# Designing a Minibinder for Signal Peptidase I

A lone tryptophan sits between a helix and a strand at our site on signal peptidase I from Bacillales, the enzyme that cuts signal peptides from exported proteins.

Target: MSNVNPLGSSIKSILAKKGWVDIPASGVSMFPLIKEGDICRFVPLSAELDLKKGDVYLFQTEDGQLIGHRYYHSFLKNQILFHAFKGDSNVQFDPPLSPEQLIGKLISIKKKRSVLKTGGRVTRIWTRFILSFPTVPVYCKKGFYYWRRLKEIASRKGQSNGSH

Starting 72-residue binder: MSFEERLRRNRSPAEAWPFLNREARREARERGAPVPPPEQGFGSAAGMTPEQVRRLVAALEALNDESERAEQ

Backbone model:
């Protein structure tokens, strides 16, 4: 019996039956490519299990969370194969990922008014940029939330000053 | 009809998935169960009851049926 997340097992079943699965995204670790509420489409892994640097994969963590992060490279640790993944706006790499934790590959992101395909020109250019400058999304996220925080504070101060 | 069934009936599948995830995480915290910090995530079974997991799966299946119909 595996320690597989039951939610991950259900997603694998949908993938086997339909060939794809749509899942609403949450969190901010792939900011700005993936934002909260975007509907991400995943497909089964290739039979050859050859991961491509810069592609985004769905995997399950040991504590049962389903995560979609970018693949960078593979390595051996004590003769065991692991994969290195990182969220675009995270500073640190994820813990080493074993192959059985992989669930699917991201192929599209449905946004409010558009759909980004991972094979599309815009997405490929973005991926090349991120691989060359991996710290940029980290600072973009920090700047974006800092600006939102200042705007929130200014709104509260304006309301307080106006209540005289 | 149960409160939970009424609630599900009044939510689209795309809204039900994140709602159920948030409620299950809140309930797990209230029980003192470990709940990992959010990441770029697509759901979690950590600290959830089997019933909560079944509801998540049902919501996901409903979303995917809706997507399939919209593409036909």

Every structure and binding outcome here is computed rather than measured. Each trial makes substitutions in the parent, the best binder so far.

## Pro36→Leu, Leu60→Ile

Any predicted binding penalty from Pro36→Leu and Leu60→Ile? Yes, a penalty. On the binder's third helix, Leu60 touches target Ile11, Ile14 and Ile23, whereas isoleucine reaches only Ile23. Loop position 36 keeps its partners, but neither substitution is tested alone.

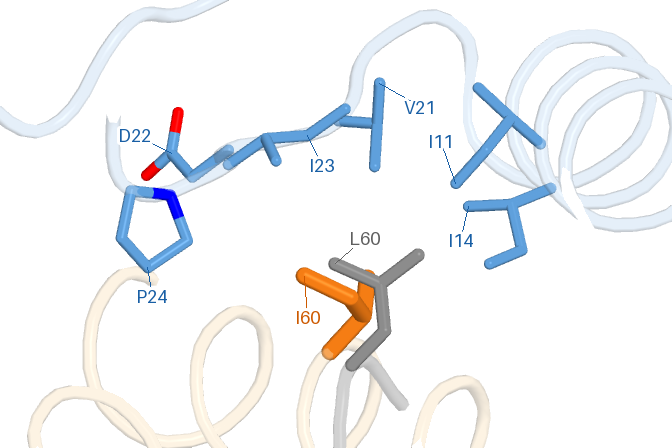
Leu60→Ile is shown near target Ile11, Ile14 and Ile23, with the old side chain gray, the new orange and the target blue. Dashes in these pictures mark polar contacts in a single prediction; a bond that most other predictions lack is treated as absent in the text.

## Leu60→Thr, Glu71→Lys

Will Leu60→Thr and Glu71→Lys let the binder engage more strongly? No, far less strongly, by prediction. Threonine only grazes the target. Farther along the helix, lysine replaces a salt bridge to target Arg41 with a like charge, so repulsion may contribute.

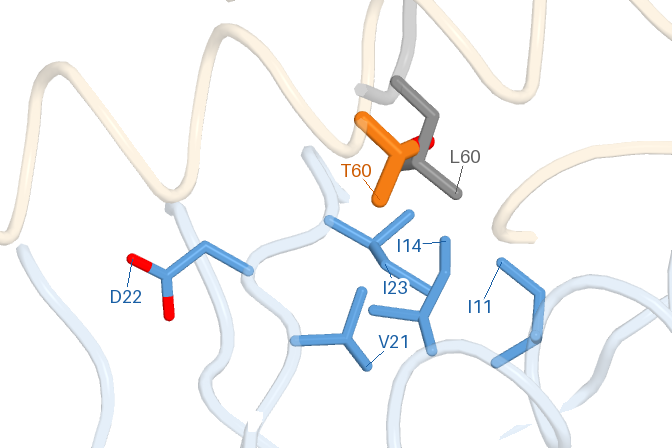
Leu60→Thr faces target Ile11, Ile14 and Ile23.

## Leu60→Phe, Leu63→Phe, Glu68→Ala

Would binding be better or worse after Leu60→Phe, Leu63→Phe and Glu68→Ala? Much worse, as modelled. Phe60 loses target Ile11, Phe63 moves from target Pro24 to Asp22 and Ile39, and Ala68 gives up a salt bridge to target Lys18. The rings may fit this helix face poorly.

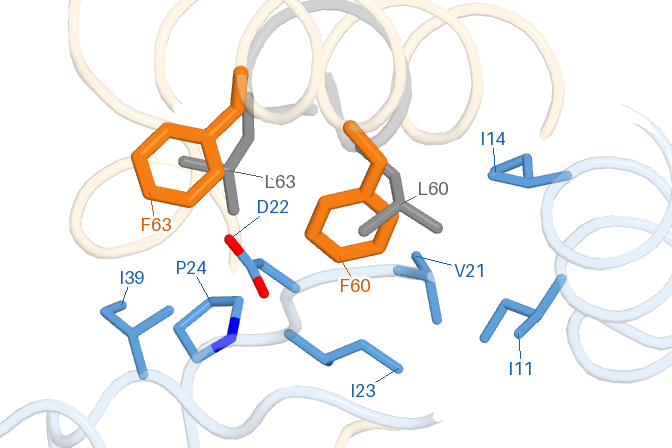
Leu60→Phe and Leu63→Phe appear with target Ile14, Pro24 and Ile39.

## Ala33→Val, Gln40→Tyr, Ser67→Arg

May I ask whether Ala33→Val, Gln40→Tyr and Ser67→Arg loosen the binder's hold? No, the predicted hold is similar. Val33 makes no lasting contact, and Tyr40 loses a backbone hydrogen bond to target Ser29. Arg67 turns a hydrogen bond with target Asp22 into a salt bridge but approaches target Arg41, perhaps cancelling any gain.

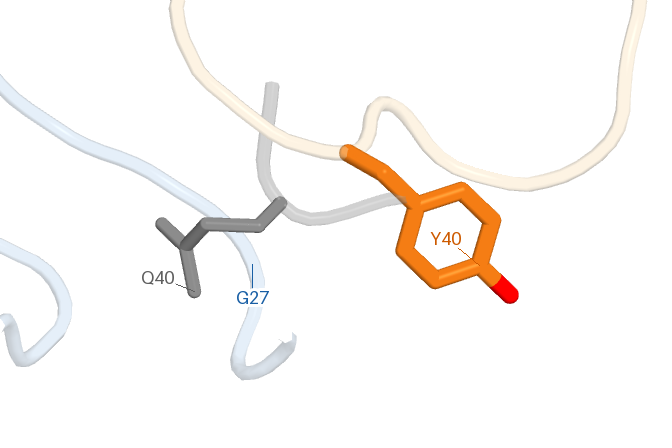
Gln40→Tyr appears near target Gly27, with the old binder laid onto the new pose.

## Ala46→Gly, Glu71→Leu

Do Ala46→Gly and Glu71→Leu reduce binding? No, computed binding holds. Position 46 hardly meets the target either way. Leu71 trades the salt bridge to target Arg41 for nonpolar contact with target Trp20.

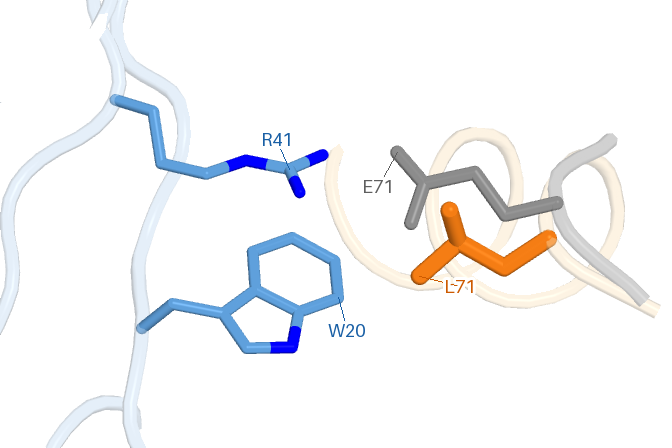
Glu71→Leu is shown with target Trp20 and Arg41.

## Pro18→Tyr, Ala45→Ser

Any penalty from Pro18→Tyr and Ala45→Ser? None; the prediction is a bonus, and both enter the parent. On the second helix, Tyr18 keeps proline's contact with target Pro24 and adds hydrogen bonds to the target backbone at Ala25 and Gly37, which proline's side chain cannot make. In the loop, Ser45 exchanges packing against target Leu7 for hydrogen bonds to target Asn5 and Gly64. Either set of bonds could explain the gain.

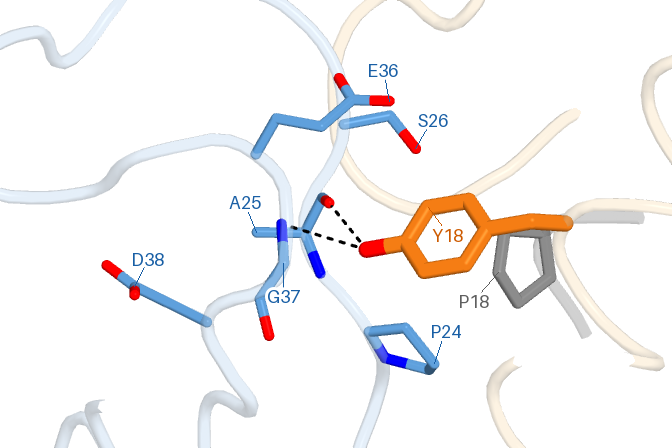
Pro18→Tyr sits by target Pro24, Ala25 and Gly37.

## Glu39→Lys, Glu68→Leu

Will Glu39→Lys and Glu68→Leu strengthen engagement? No, it is expected to stay about as strong. Lys39 merely brushes target Ser26, where glutamate rests. Leu68 keeps target Trp20 but loses the bridge to target Lys18, which seems dispensable.

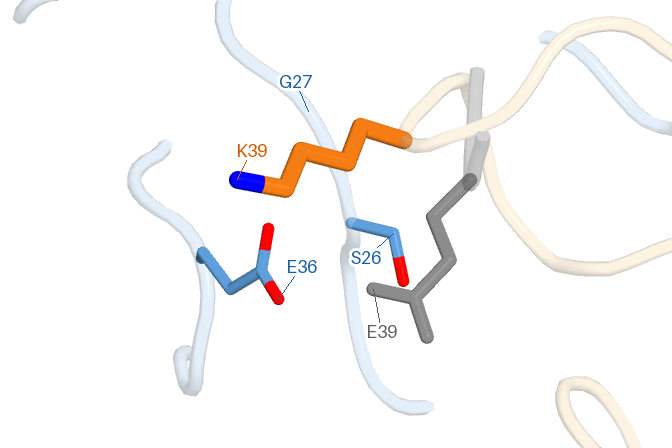
Glu39→Lys appears with target Ser26, Gly27 and Glu36.

## Asn10→Gln, Glu39→Asp, Gln40→Asp

Would the binder bind better or worse after Asn10→Gln, Glu39→Asp and Gln40→Asp? Better, by prediction, so all three carry forward. Position 10 stays off the interface, and position 39 keeps target Ser26. The parent's Gln40 only skims the surface, but Asp40 hydrogen-bonds to target Ser29 and the backbone of Val28 and Ser29. A short carboxylate suits a loop offering amide and hydroxyl donors, making it the likeliest contributor.

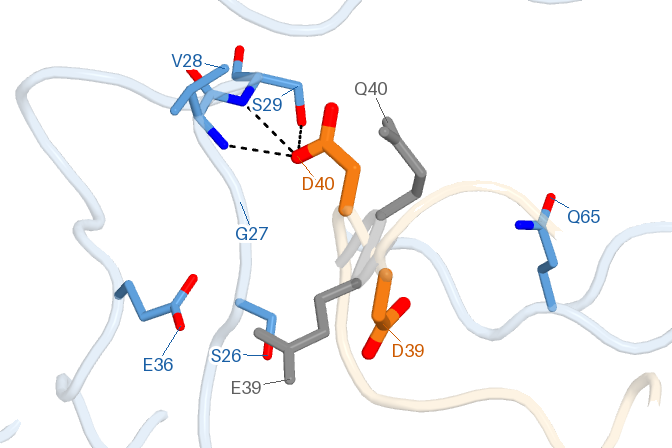
Gln40→Asp and Glu39→Asp face the target loop from Ser26 to Ser29.

## Tyr18→Pro, Asp39→Glu, Asp40→Gln

If I may ask, do the reversions Tyr18→Pro, Asp39→Glu and Asp40→Gln weaken the hold? Yes, the modelled hold falls sharply. Pro18 has no stable partner, Glu39 scarcely reaches the target, and Gln40 retains just a backbone hydrogen bond to target Ser29. The bonds lost at positions 18 and 40 probably account for it.

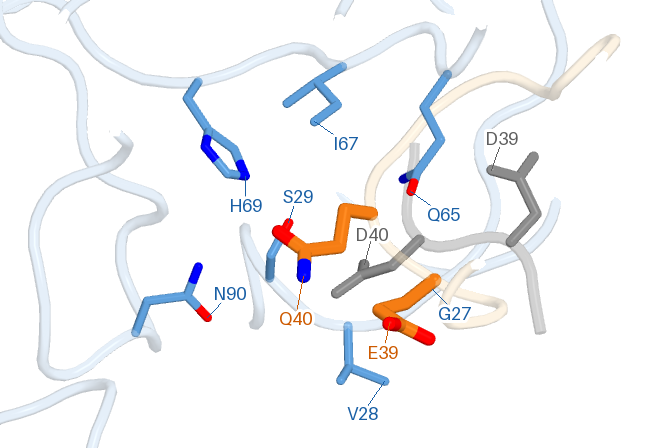
Asp40→Gln and Asp39→Glu appear with target Gly27, Val28 and Ser29.

## Ala46→Glu, Glu68→Arg, Glu71→Ala

Do Ala46→Glu, Glu68→Arg and Glu71→Ala reduce binding? No, predicted binding holds. Glu46 nears the like-charged target Asp63, and the bridges to target Lys18 and Arg41 disappear. Arg68 may compensate by hydrogen-bonding to the target backbone at Lys18 and Trp20.

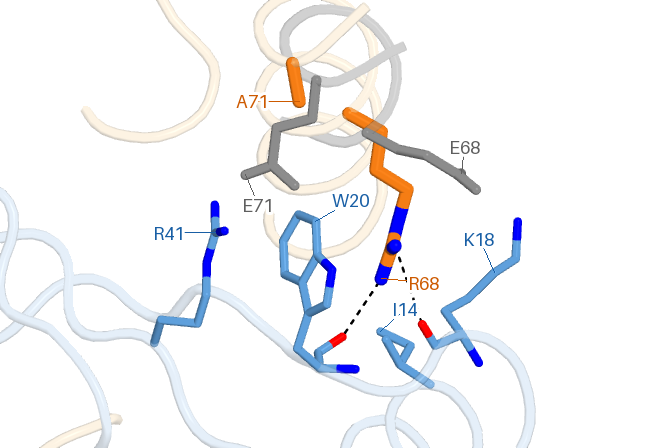
Glu68→Arg and Glu71→Ala are shown with target Lys18, Trp20 and Arg41.

## Phe42→Val, Leu63→Tyr

Any cost to Phe42→Val and Leu63→Tyr? Yes, a large predicted penalty. From the binder's loop, Phe42 fills a hydrophobic pocket that includes target Ile23, Ile34, Cys40 and Leu58. Valine reaches much less of it, and binder Asp40 loses its bonds to the target backbone. Tyr63, like Phe63 earlier, leaves target Pro24, so both substitutions may hurt.

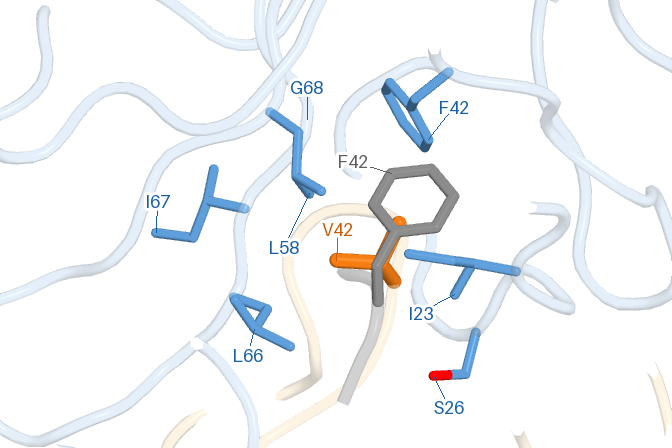
Phe42→Val lies among target Ile23, Leu58 and Leu66.

## Asp39→Trp, Pro50→Met, Glu71→Leu

Will Asp39→Trp, Pro50→Met and Glu71→Leu make the binder engage more strongly? No, about as strongly, as computed. Trp39 only grazes target Ser26 despite its bulk, position 50 stays off the interface, and Leu71 again swaps target Arg41 for Trp20.

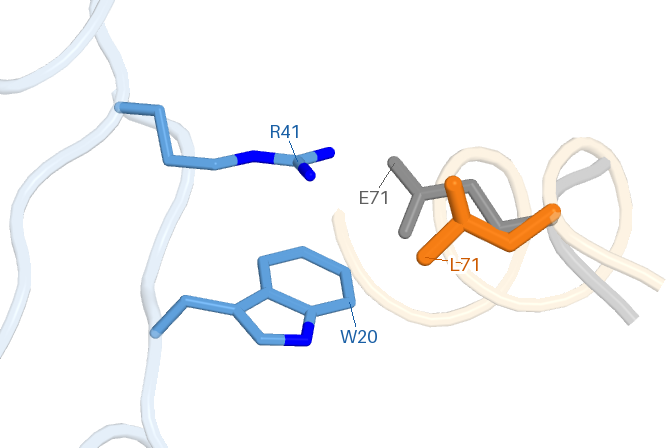
Glu71→Leu appears beside target Trp20 and Arg41.

## Asp39→Ala, Leu60→Ser

Is binding better or worse after Asp39→Ala and Leu60→Ser? Neither; it is predicted to be similar. Ala39 slackens against target Ser26, and Ser60 surrenders leucine's packing on the target isoleucines, while binder Leu56 and Glu61 gain target Leu7 and Ile14, respectively. Leucine thus looks nonessential, and the contacts at position 60 do not explain why the earlier trials there fare worse.

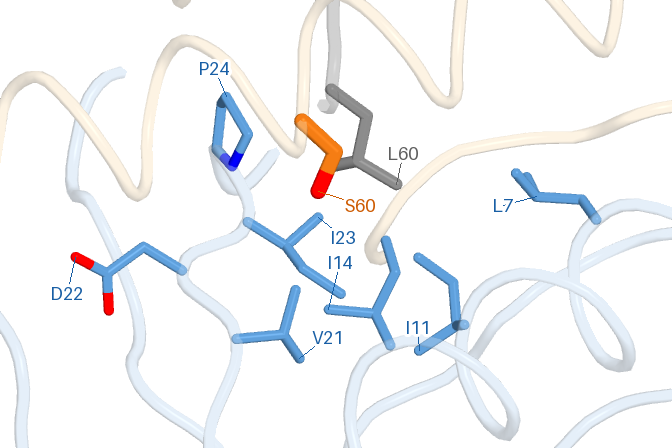
Leu60→Ser faces target Ile11, Ile14 and Ile23.

## Tyr18→Leu, Asp40→Gly

Might I ask whether Tyr18→Leu and Asp40→Gly reduce the hold? Yes, the computed hold is reduced. Leu18 touches target Pro24 and Ser26 but lacks tyrosine's hydrogen bonds. Gly40 bonds to target Ser29 and Gly68 through its backbone alone. Losing the two polar side chains is a plausible cause.

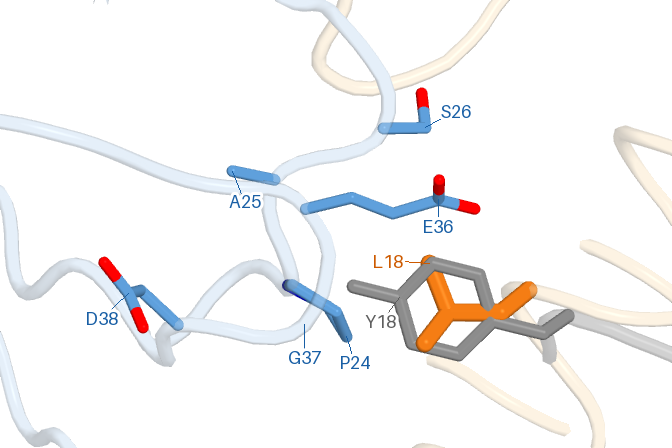
Tyr18→Leu appears with target Pro24, Ser26 and Gly37.

## Ala14→Glu, Tyr18→Ala, Asp40→Asn

Do Ala14→Glu, Tyr18→Ala and Asp40→Asn reduce binding? Yes, predicted binding drops. Glu14 gains packing on target Ile39, but Ala18 loses tyrosine's contacts, and Asn40 loses the bonds to target Val28 and Ser29. Since asparagine resembles aspartate in size, charge may matter here.

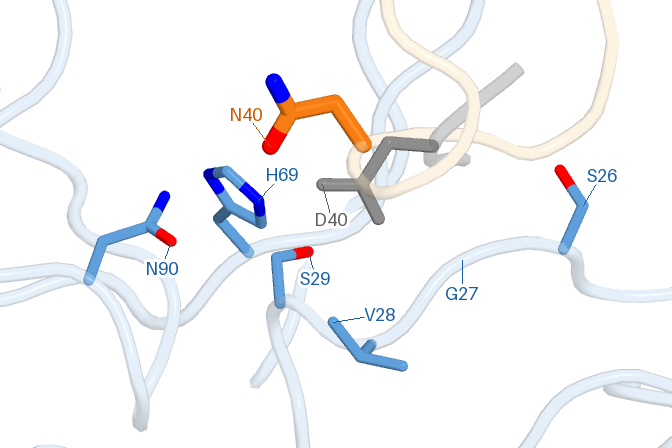
Asp40→Asn sits near target Ser26, Val28 and Ser29.

## Trp17→Phe, Asn64→Gln, Glu68→Ala

Any penalty from Trp17→Phe, Asn64→Gln and Glu68→Ala? None is predicted, and no bonus either. Phe17 loses target Leu7 but keeps Ile23 and Pro24, while Gln64 shifts its hydrogen bond along the target backbone from Asp22 to Trp20. These similar side chains seem to suffice, even without the bridges to target Lys18.

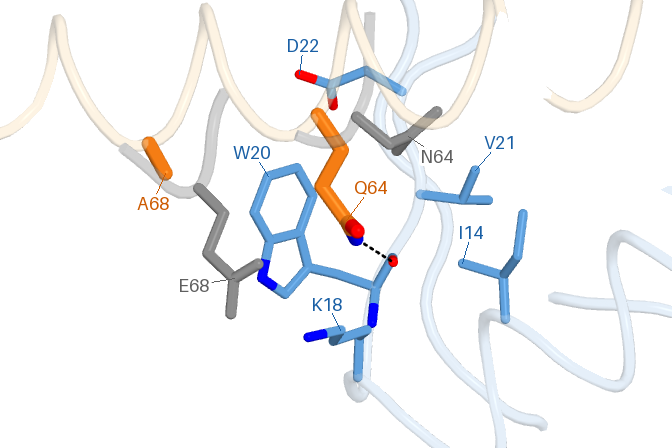
Asn64→Gln and Glu68→Ala appear with target Lys18, Trp20 and Asp22.

## Ser44→Thr, Glu71→Val

Will Ser44→Thr and Glu71→Val strengthen engagement? No, modelled binding is about the same. Threonine rests against target Gln65 as serine does, and Val71 drops the bridge to target Arg41 at no apparent cost.

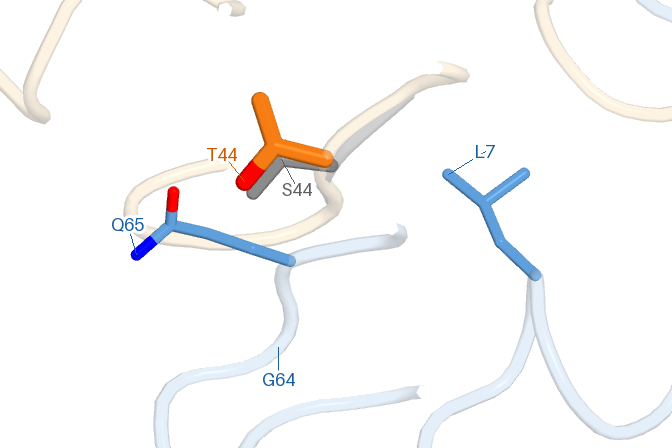
Ser44→Thr is shown with target Leu7, Gly64 and Gln65.

## What does this target want?

The best design carries Asn10→Gln, Pro18→Tyr, Glu39→Asp, Gln40→Asp and Ala45→Ser, and is predicted to bind far better than the start, with a confidently modelled interface.

Final binder: MSFEERLRRQRSPAEAWYFLNREARREARERGAPVPPPDDGFGSSAGMTPEQVRRLVAALEALNDESERAEQ

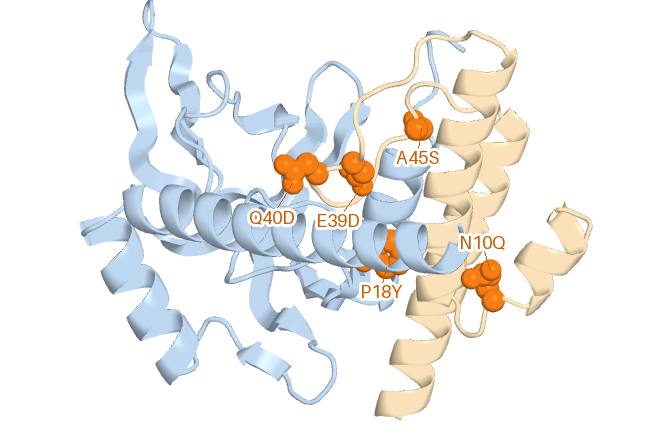
The final complex shows the target in pale blue and the binder in pale orange, with substituted side chains as orange spheres.

The predictions favor three binder anchors, each inferred from grouped substitutions. Position 18 suits a tyrosine that both packs and hydrogen-bonds around target Pro24, Ala25 and Gly37. Position 40 suits a short carboxylate facing target Val28 and Ser29, and position 42 a phenylalanine that fills the hydrophobic pocket.

Binder positions 39 and 68 tolerate varied side chains, and position 71 can do without its salt bridge. Leucine is a sensible default at 60, though serine is tolerated in one trial. The predictions argue against stripping the hydrogen-bonding groups from 18 and 40, shrinking 42, placing an aromatic ring at 63, or setting a lysine at 71 beside target Arg41.